# Editing a nanobody against a DUF1508 domain protein

The target is a DUF1508 domain-containing protein from Alphaproteobacteria. Its binding site spans one face of a helix, the neighboring strands and their loops, with hydrophobic surface set among charged side chains.

Target sequence: MDKLYYERRDYSVVVKNRAPPPKAWRWEIYRAGNANPIKQSPIYFDTTAAARRAGKDALKMLLNKLFA

Starting nanobody: QVQLVESGGGLVQAGASLRLSCAASGSIDYDFTSAFGWYRQAPGKQRELVAAIATFYGYTNYADSVKGRFTISRDRAKNMVYLQMNSLKPEDTAVYYCNFISYIGDTKYDSWGQGTQVTVSS

A model of the two together, with the target as the first chain:
């Protein structure tokens, strides 16, 4: 029996500036209480909006894998 | 332990098309922390990103200089990555490299192919 118990709200997407322009932005996924991201984008984006959209899709996949 | 082999380079005239292929082998992680990319390096210049495709949902990005002319794609079943290059210009002349990037935690792991030459004459 898995003794770890997670809720969907324990995970969040944050968009970070991790590279110089023009492809400066990536999404990161954090679990509550962790200082470091548990997942991160392998590609960078031109805008925070594009990064956030990709990150929301990635979070949906992660949550489906964890809770479906 | 991902190995990458590029092919499809050659000498063409301006305005022509080429399709580069990258055969990937070994253990390939298809989760959302991995991506394939094409980079290029011309003599005397730094290696630059041309196109990348995330293995999850197929999100892509392109260098501004190739948007609308180049298309990255992949065939997951064959472990192939492609770069369709249309409307080639002399400034596209470079060695093109296939790249695979994956993250485990904060640690980045990447693999590079040996490169394939593309030469575009006027």
């Amino acid at each position: 029996m898995d003794k770890l118990y997670y809720e969907r709200r324990d995970y969040s997407v944050v968009v970070k500036n991790r590279a110089p322009p023009p492809k400066a932005w990536r999404w990161e996924i954090y679990r509550a209480g962790n200082a470091n991201p548990i997942k991160q984008s392998p590609i960078y984006f031109d805008t925070t909006a594009a990064a956030r959209r990709a990150g929301k899709d990635a979070l949906k996949m992660l949550l489906n894998k964890l809770f479906a | 332990q991902v190995q990458l082999v590029e092919s499809g380079g050659g000498l063409v005239q301006a305005g022509a098309s080429l399709r580069l292929s990258c055969a990937a082998s070994g253990s390939i992680d298809y989760d959302f922390t991995s991506a394939f990319g094409w980079y290029r390096q011309a003599p005397g210049k730094q290696r630059e990103l041309v196109a990348a495709i995330a293995t999850f949902y197929g999100y892509t990005n392109y260098a501004d200089s190739v948007k609308g002319r180049f298309t990255i794609s992949r065939d997951r079943a064959k472990n192939m990555v492609y770069l369709q290059m249309n409307s080639l210009k002399p400034e596209d002349t470079a060695v093109y490299y296939c790249n695979f990037i994956s993250y485990i935690g904060d640690t980045k792991y990447d693999s590079w192919g040996q490169g394939t030459q593309v030469t575009v004459s006027s």

Numbering is sequential along each chain and follows no antibody scheme. All structures and effects on binding come from a predictive model, and none is measured.

At the start, Phe32 of the binder's CDR1 lies against a patch formed by target Trp27, Lys39, Ala58, Met61 and Leu62. The CDR2 aromatics Phe56, Tyr57 and Tyr59 line the target helix, while Tyr103 of CDR3 rests on target Gln40 and Pro42. Each candidate is made from, and compared with, the best design so far, called the incumbent.

## 1. F32W and A35L

With F32W and A35L, the nanobody is predicted to bind far worse. In the incumbent, Phe32 occupies the target's Trp27 patch and Ala35 sits against target Pro42. The candidate cannot be placed reliably, which suggests that at least one of these sites has no room for its larger side chain.

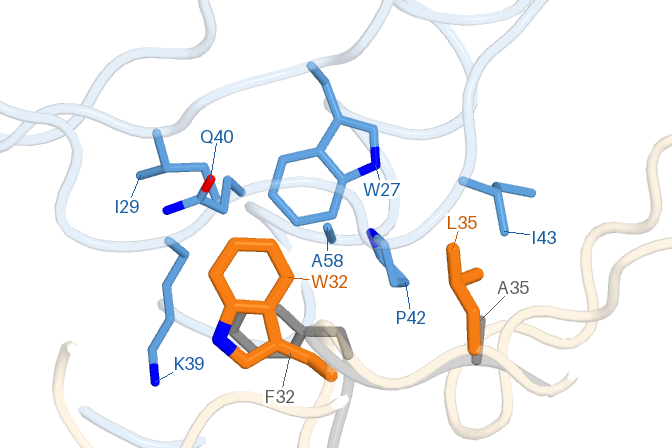
F32W and A35L laid onto the incumbent's pose, with old side chains gray, new ones orange and target residues, including Trp27, Lys39 and Pro42, blue. These views use one predicted model apiece and draw its polar contacts as dashes; the discussion ignores those that don't recur across predictions.

## 2. F56M and I101Y

F56M with I101Y is computed to be unfavorable. Binder Met56 keeps the phenylalanine's contact with target Met61 but loses Ala58. Binder Tyr101 packs against target Pro42 and hydrogen-bonds to its backbone, where isoleucine only grazed it. The added contacts may not repay the cost of fitting a ring there.

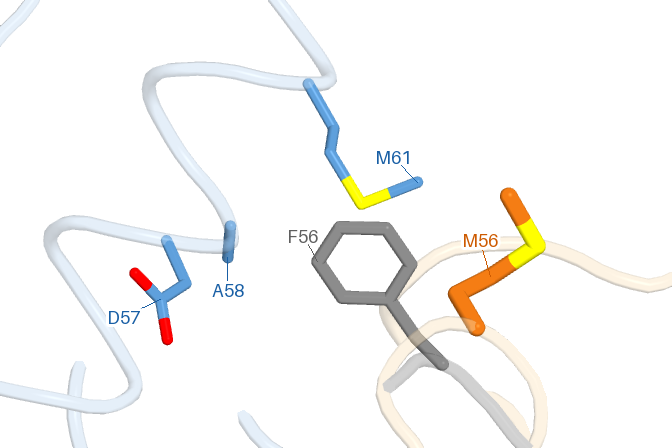
F56M beside target Asp57, Ala58 and Met61.

## 3. D31Y and F56N

Together, D31Y and F56N are predicted to impair binding severely. Binder Asp31 only brushed target Lys39, whereas Phe56 covered target Ala58 and Met61. A polar amide may suit that surface poorly, but without a trustworthy pose the new tyrosine remains a suspect too.

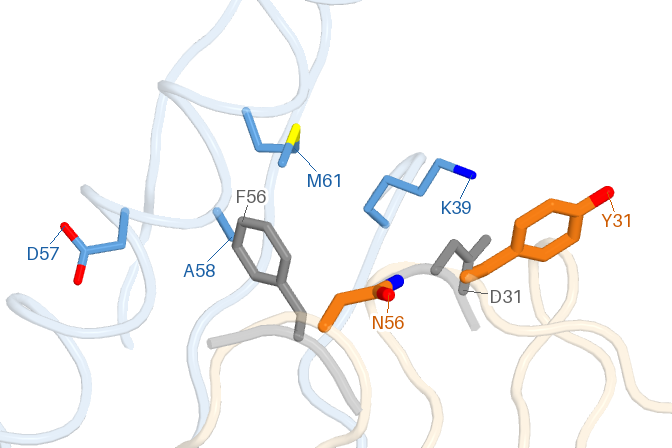
F56N and D31Y superposed on the incumbent's pose, with target Lys39, Ala58 and Met61.

## 4. S34V and A35L

The candidate carrying S34V and A35L is much less likely to bind, by the model. Both original residues lie by target Pro42, and no dependable complex emerges once they grow. Leucine at binder position 35 again accompanies a lost pose, so crowding there is plausible.

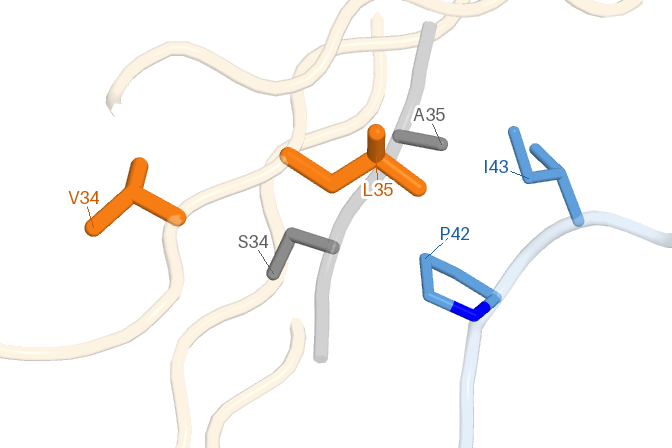
A35L and S34V next to target Pro42 and Ile43.

## 5. Y57R and Y59G

Y57R plus Y59G is computed to be strongly unfavorable. Binder Tyr57 leaned on target Asp57, while Tyr59 hydrogen-bonded to that aspartate and covered target Ala54. Glycine can do neither job, and arginine's complementary charge apparently cannot compensate, since the binder's placement becomes uncertain.

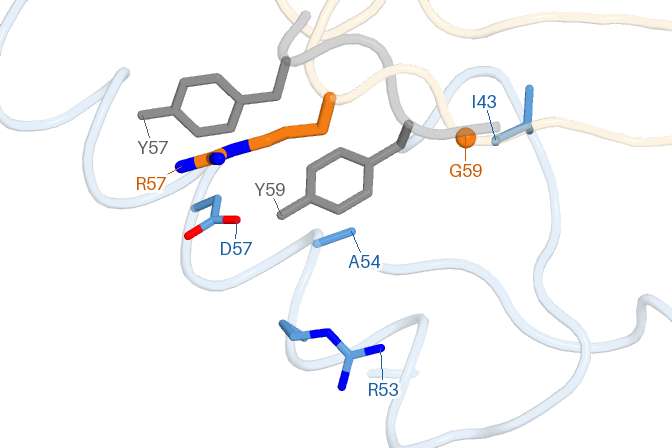
Y59G and Y57R with target Arg53, Ala54 and Asp57.

## 6. Y57N and T60F

Y57N and T60F leave predicted binding about the same, so the incumbent stays. Binder Asn57 gives up the contact with target Asp57, and Phe60 skims target Ile43 just as threonine did. Binder Phe32 also loses target Ala58. The tyrosine at position 57 thus appears dispensable in this setting.

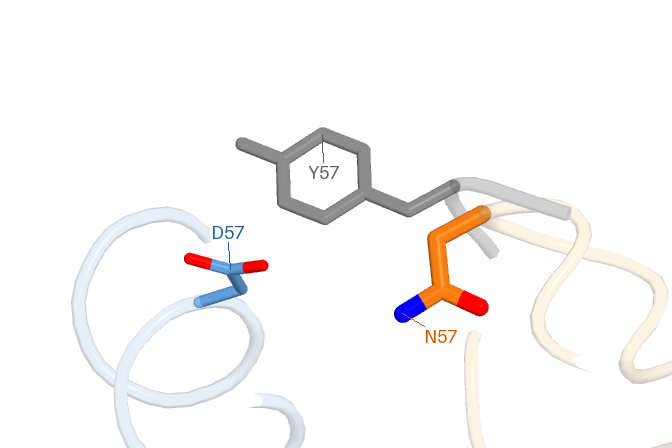
Y57N opposite target Asp57.

## 7. D31N and I101F

Combining D31N with I101F is predicted to impair binding greatly. The original residues made only glancing contact, with target Lys39 and Pro42 respectively, yet the model finds no convincing pose. As in candidate 2, an aromatic ring at binder position 101 may be too bulky.

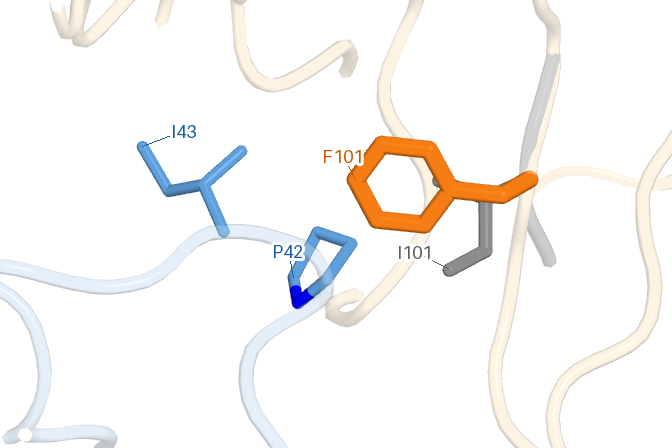
I101F overlaid on the incumbent's pose, near target Pro42 and Ile43.

## 8. T60D and Y103R

T60D and Y103R give a nanobody predicted to bind much worse. Binder Thr60 was marginal at target Ile43, but Tyr103 lay across target Gln40 and Pro42. Aromatic rings pack well against proline, so losing this one is a plausible cause, though there is no reliable pose to inspect.

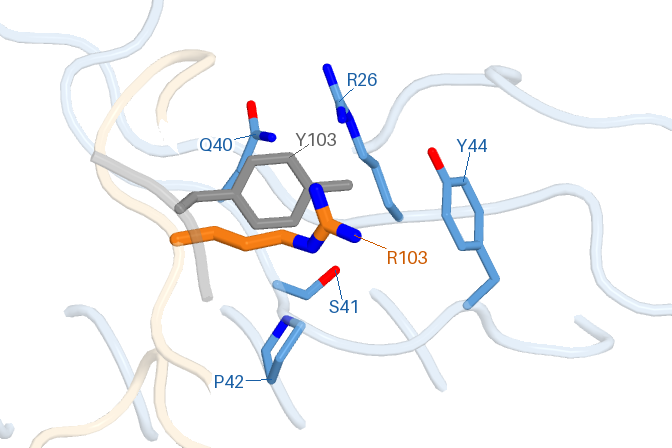
Y103R with target Arg26, Gln40 and Pro42.

## 9. Y57F and D106T

Y57F and D106T are predicted to improve binding, and both are carried forward. Binder Phe57 retains target Asp57 and adds Met61, probably because a ring without a hydroxyl settles more easily beside methionine. Binder Thr106 packs against target Pro37, which aspartate hardly reached. Either edit could supply the gain.

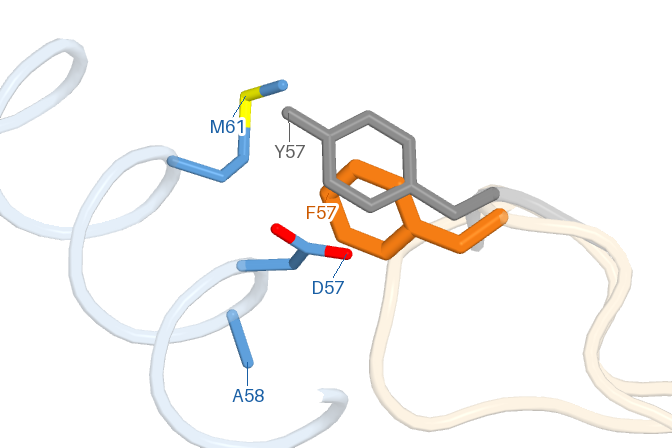
Y57F against target Asp57, Ala58 and Met61.

## 10. F32Y and F56A

F32Y with F56A is computed to be favorable, and this candidate becomes the incumbent. Binder Tyr32 holds the whole Trp27 patch and extends to target Lys65, while Ala56 keeps only a trace of the contact with target Met61. Binder Tyr59 gains packing against target Asp57, although Gly105 loses its backbone hydrogen bond to target Gln40. With Phe57 now covering that methionine, a ring at position 56 may be redundant.

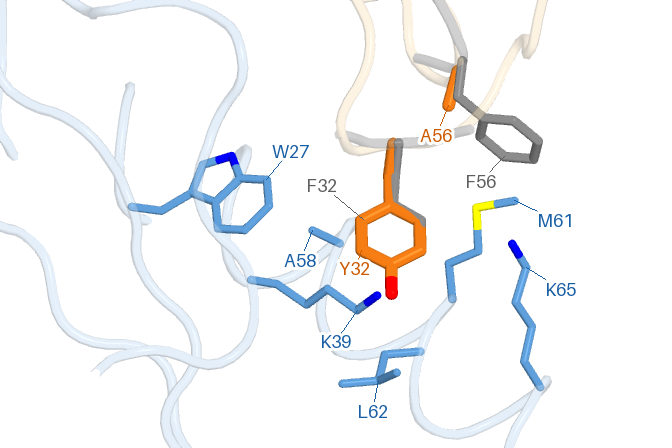
F32Y and F56A among target Trp27, Met61, Leu62 and Lys65.

## 11. T33F and Y103L

By the model, T33F and Y103L make binding far less likely. Binder Phe33 adds target Trp27 to threonine's contact with Lys39, but neighboring Tyr32 loses target Lys39 and Leu62, as though pushed aside. Binder Leu103 keeps target Gln40 and Pro42 while dropping Ser41, which the incumbent's tyrosine reaches.

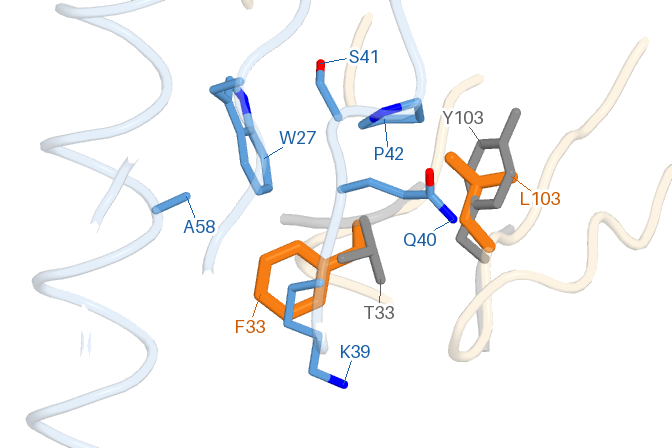
T33F and Y103L with target Trp27, Lys39, Gln40 and Pro42.

## 12. F57K and Y59E

The F57K and Y59E candidate is predicted to bind worse. Binder Lys57 stays on target Asp57 but leaves Met61. Binder Glu59 still meets target Phe45 and Ala54, yet trades a hydrogen bond to Asp57 for a nearby like charge, which is probably repulsive. The incumbent's salt bridge from Asp31 to target Lys65 also goes, as does Tyr32's contact with that lysine.

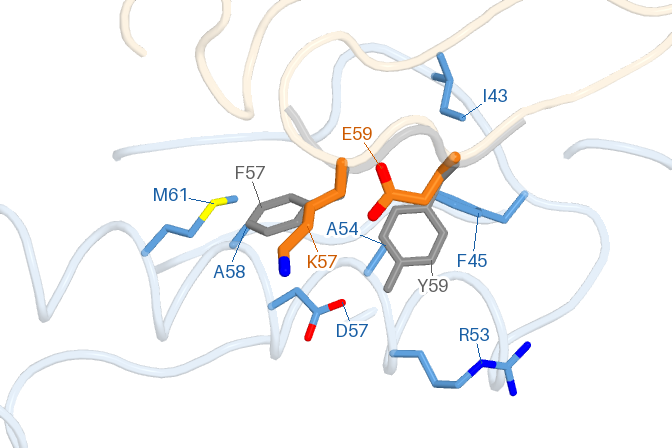
Y59E and F57K facing target Phe45, Ala54, Asp57 and Met61.

## 13. F57M and G105P

F57M alongside G105P is computed to be highly unfavorable. Binder Met57 keeps the ring's partners and adds target Ala58, position 105 stays loosely near target Ile38, and binder Tyr32 loses target Lys65. These contacts do not explain so large a drop. Proline may distort CDR3 where glycine allowed it to bend.

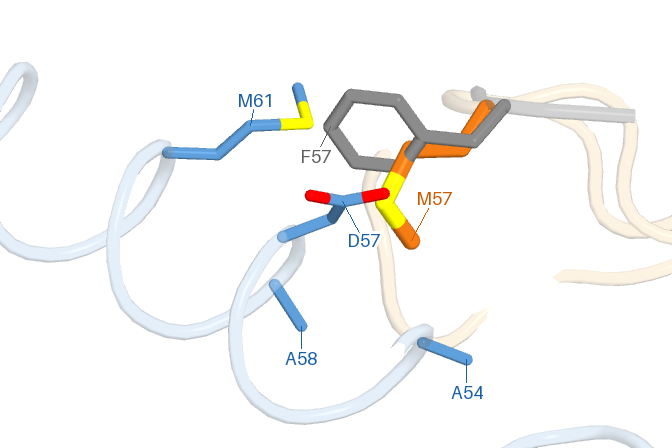
F57M beside target Asp57, Ala58 and Met61.

## 14. Y32M and I101L

With Y32M and I101L, the nanobody is predicted to bind better, and both edits are kept. Binder Met32 gives up target Lys65 but retains the Trp27 patch, where a flexible hydrophobic chain may fit well. Binder Leu101 turns a light touch on target Pro42 into packing, and Gly105 regains its backbone hydrogen bond to target Gln40. The two edits' contributions cannot be separated.

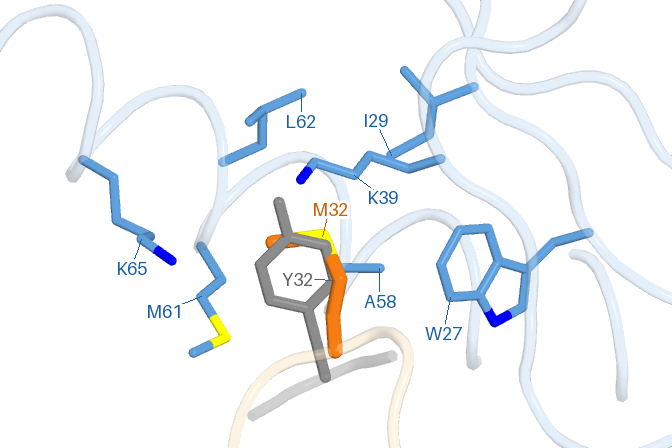
Y32M among target Trp27, Lys39, Ala58, Met61 and Leu62.

## 15. F57A and N61K

F57A and N61K are predicted to impair binding sharply, leaving no credible pose. The edits remove the ring lying on target Asp57 and Met61, and the asparagine that contacts target Lys23 and hydrogen-bonds to the Tyr44 backbone. The new lysine could also be repelled by Lys23.

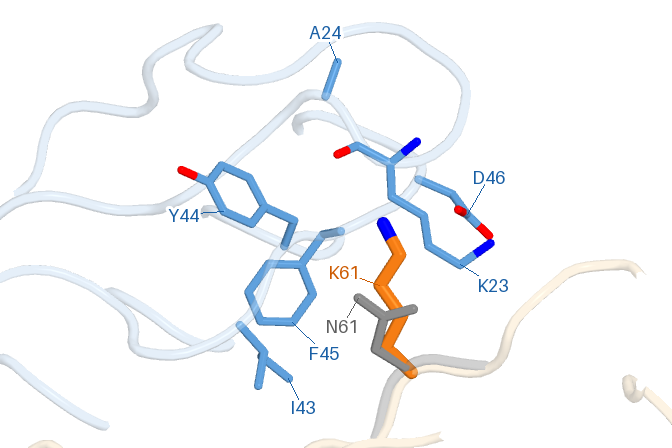
N61K placed on the incumbent's pose, near target Lys23, Tyr44 and Asp46.

## 16. A54D and A56G

A54D paired with A56G is computed to be unfavorable. Binder Asp54 loses alanine's faint contact with target Ile43, Gly56 scarcely reaches target Met61, and the salt bridge to target Lys65 disappears. A carboxylate near nonpolar target Pro42 may be costly, as may the extra flexibility of glycine.

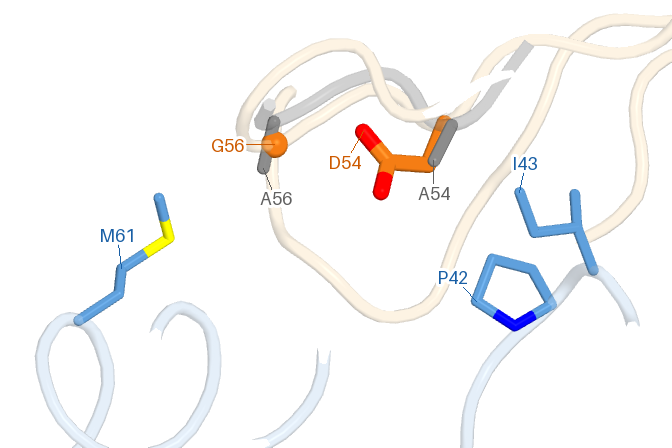
A54D and A56G with target Pro42, Ile43 and Met61.

## 17. D29S and F57Y

After D29S and F57Y, the nanobody is less likely to bind, by the model. Binder position 29 has no persistent target contact in either form. Binder Tyr57 leaves target Asp57 for Trp27 and Ala58, keeping Met61 and hydrogen-bonding to the tryptophan, while the salt bridge to target Lys65 is lost. The hydroxyl may draw the ring into a less useful position, which is consistent with candidate 9.

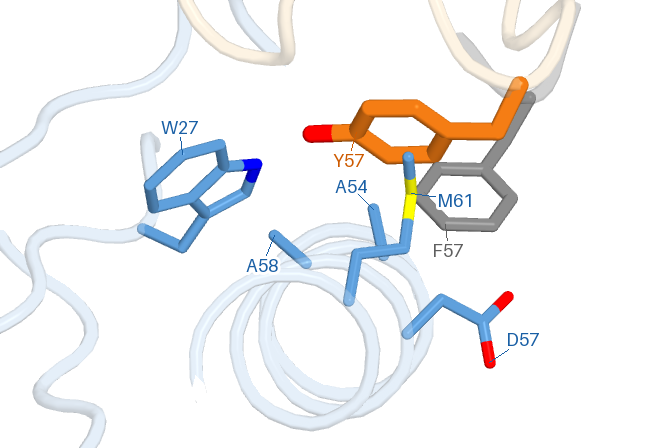
F57Y with target Trp27, Asp57, Ala58 and Met61.

## 18. D31I and A54G

D31I and A54G are predicted to impair binding. Isoleucine cannot replace binder Asp31's salt bridge to target Lys65 and finds no lasting partner, while Gly54 only skims target Ile43. Binder Asn61 gains packing against target Tyr44, but both it and binder Tyr62 let go of target Lys23. The lost polar contacts probably contribute to the decline.

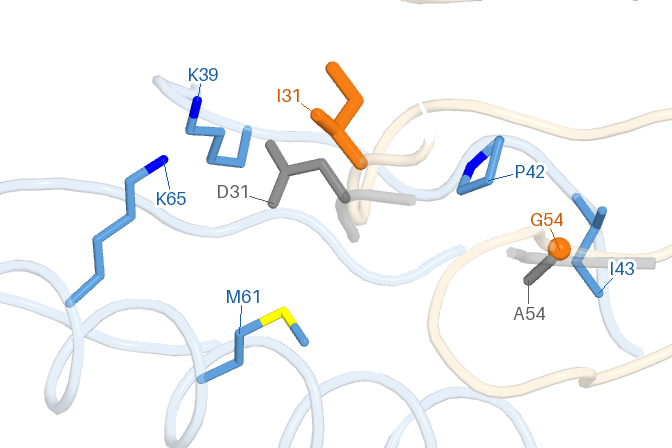
D31I and A54G with target Lys39, Ile43 and Lys65.

## The final design

Candidate 14 is the best overall and is predicted to bind far better than the starting nanobody, with a confidently modelled interface. Relative to the start, it carries F32M, F56A, Y57F, I101L and D106T.

Final sequence: QVQLVESGGGLVQAGASLRLSCAASGSIDYDMTSAFGWYRQAPGKQRELVAAIATAFGYTNYADSVKGRFTISRDRAKNMVYLQMNSLKPEDTAVYYCNFLSYIGTTKYDSWGQGTQVTVSS

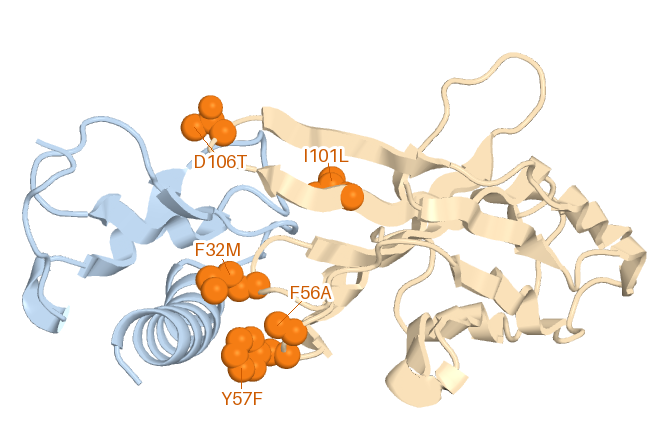
The whole final complex, with the target pale blue, the binder pale orange and side chains that differ from the start as orange spheres.

## What this target wants from a binder

Every candidate carries paired edits, so preferences at single positions are inferences. The predictions favor hydrophobic coverage of the target's Trp27 patch by binder position 32, with methionine in the best design and tyrosine or phenylalanine also accommodated. Along the helix, they favor binder Phe57 against target Met61 and binder Tyr59 hydrogen-bonded to target Asp57. With those present, alanine suffices at position 56.

Around target Pro42, the favored binder residues are a small Ala35, an aliphatic Leu101 and an aromatic Tyr103. Further along CDR3, Gly105 offers its backbone to target Gln40 and Thr106 meets target Pro37. The polar contacts to preserve join binder Asp31 to target Lys65 and binder Asn61 to the backbone of target Tyr44. Framework Asp64 and Lys67 form salt bridges to target Lys23 and Asp46, though no edit tests them.

The predictions argue against tryptophan at binder position 32, added bulk at 33 or 35, aromatic rings at 101 and proline at 105. They also disfavor new charges in CDR2, particularly an acid beside target Asp57 or a base beside target Lys23.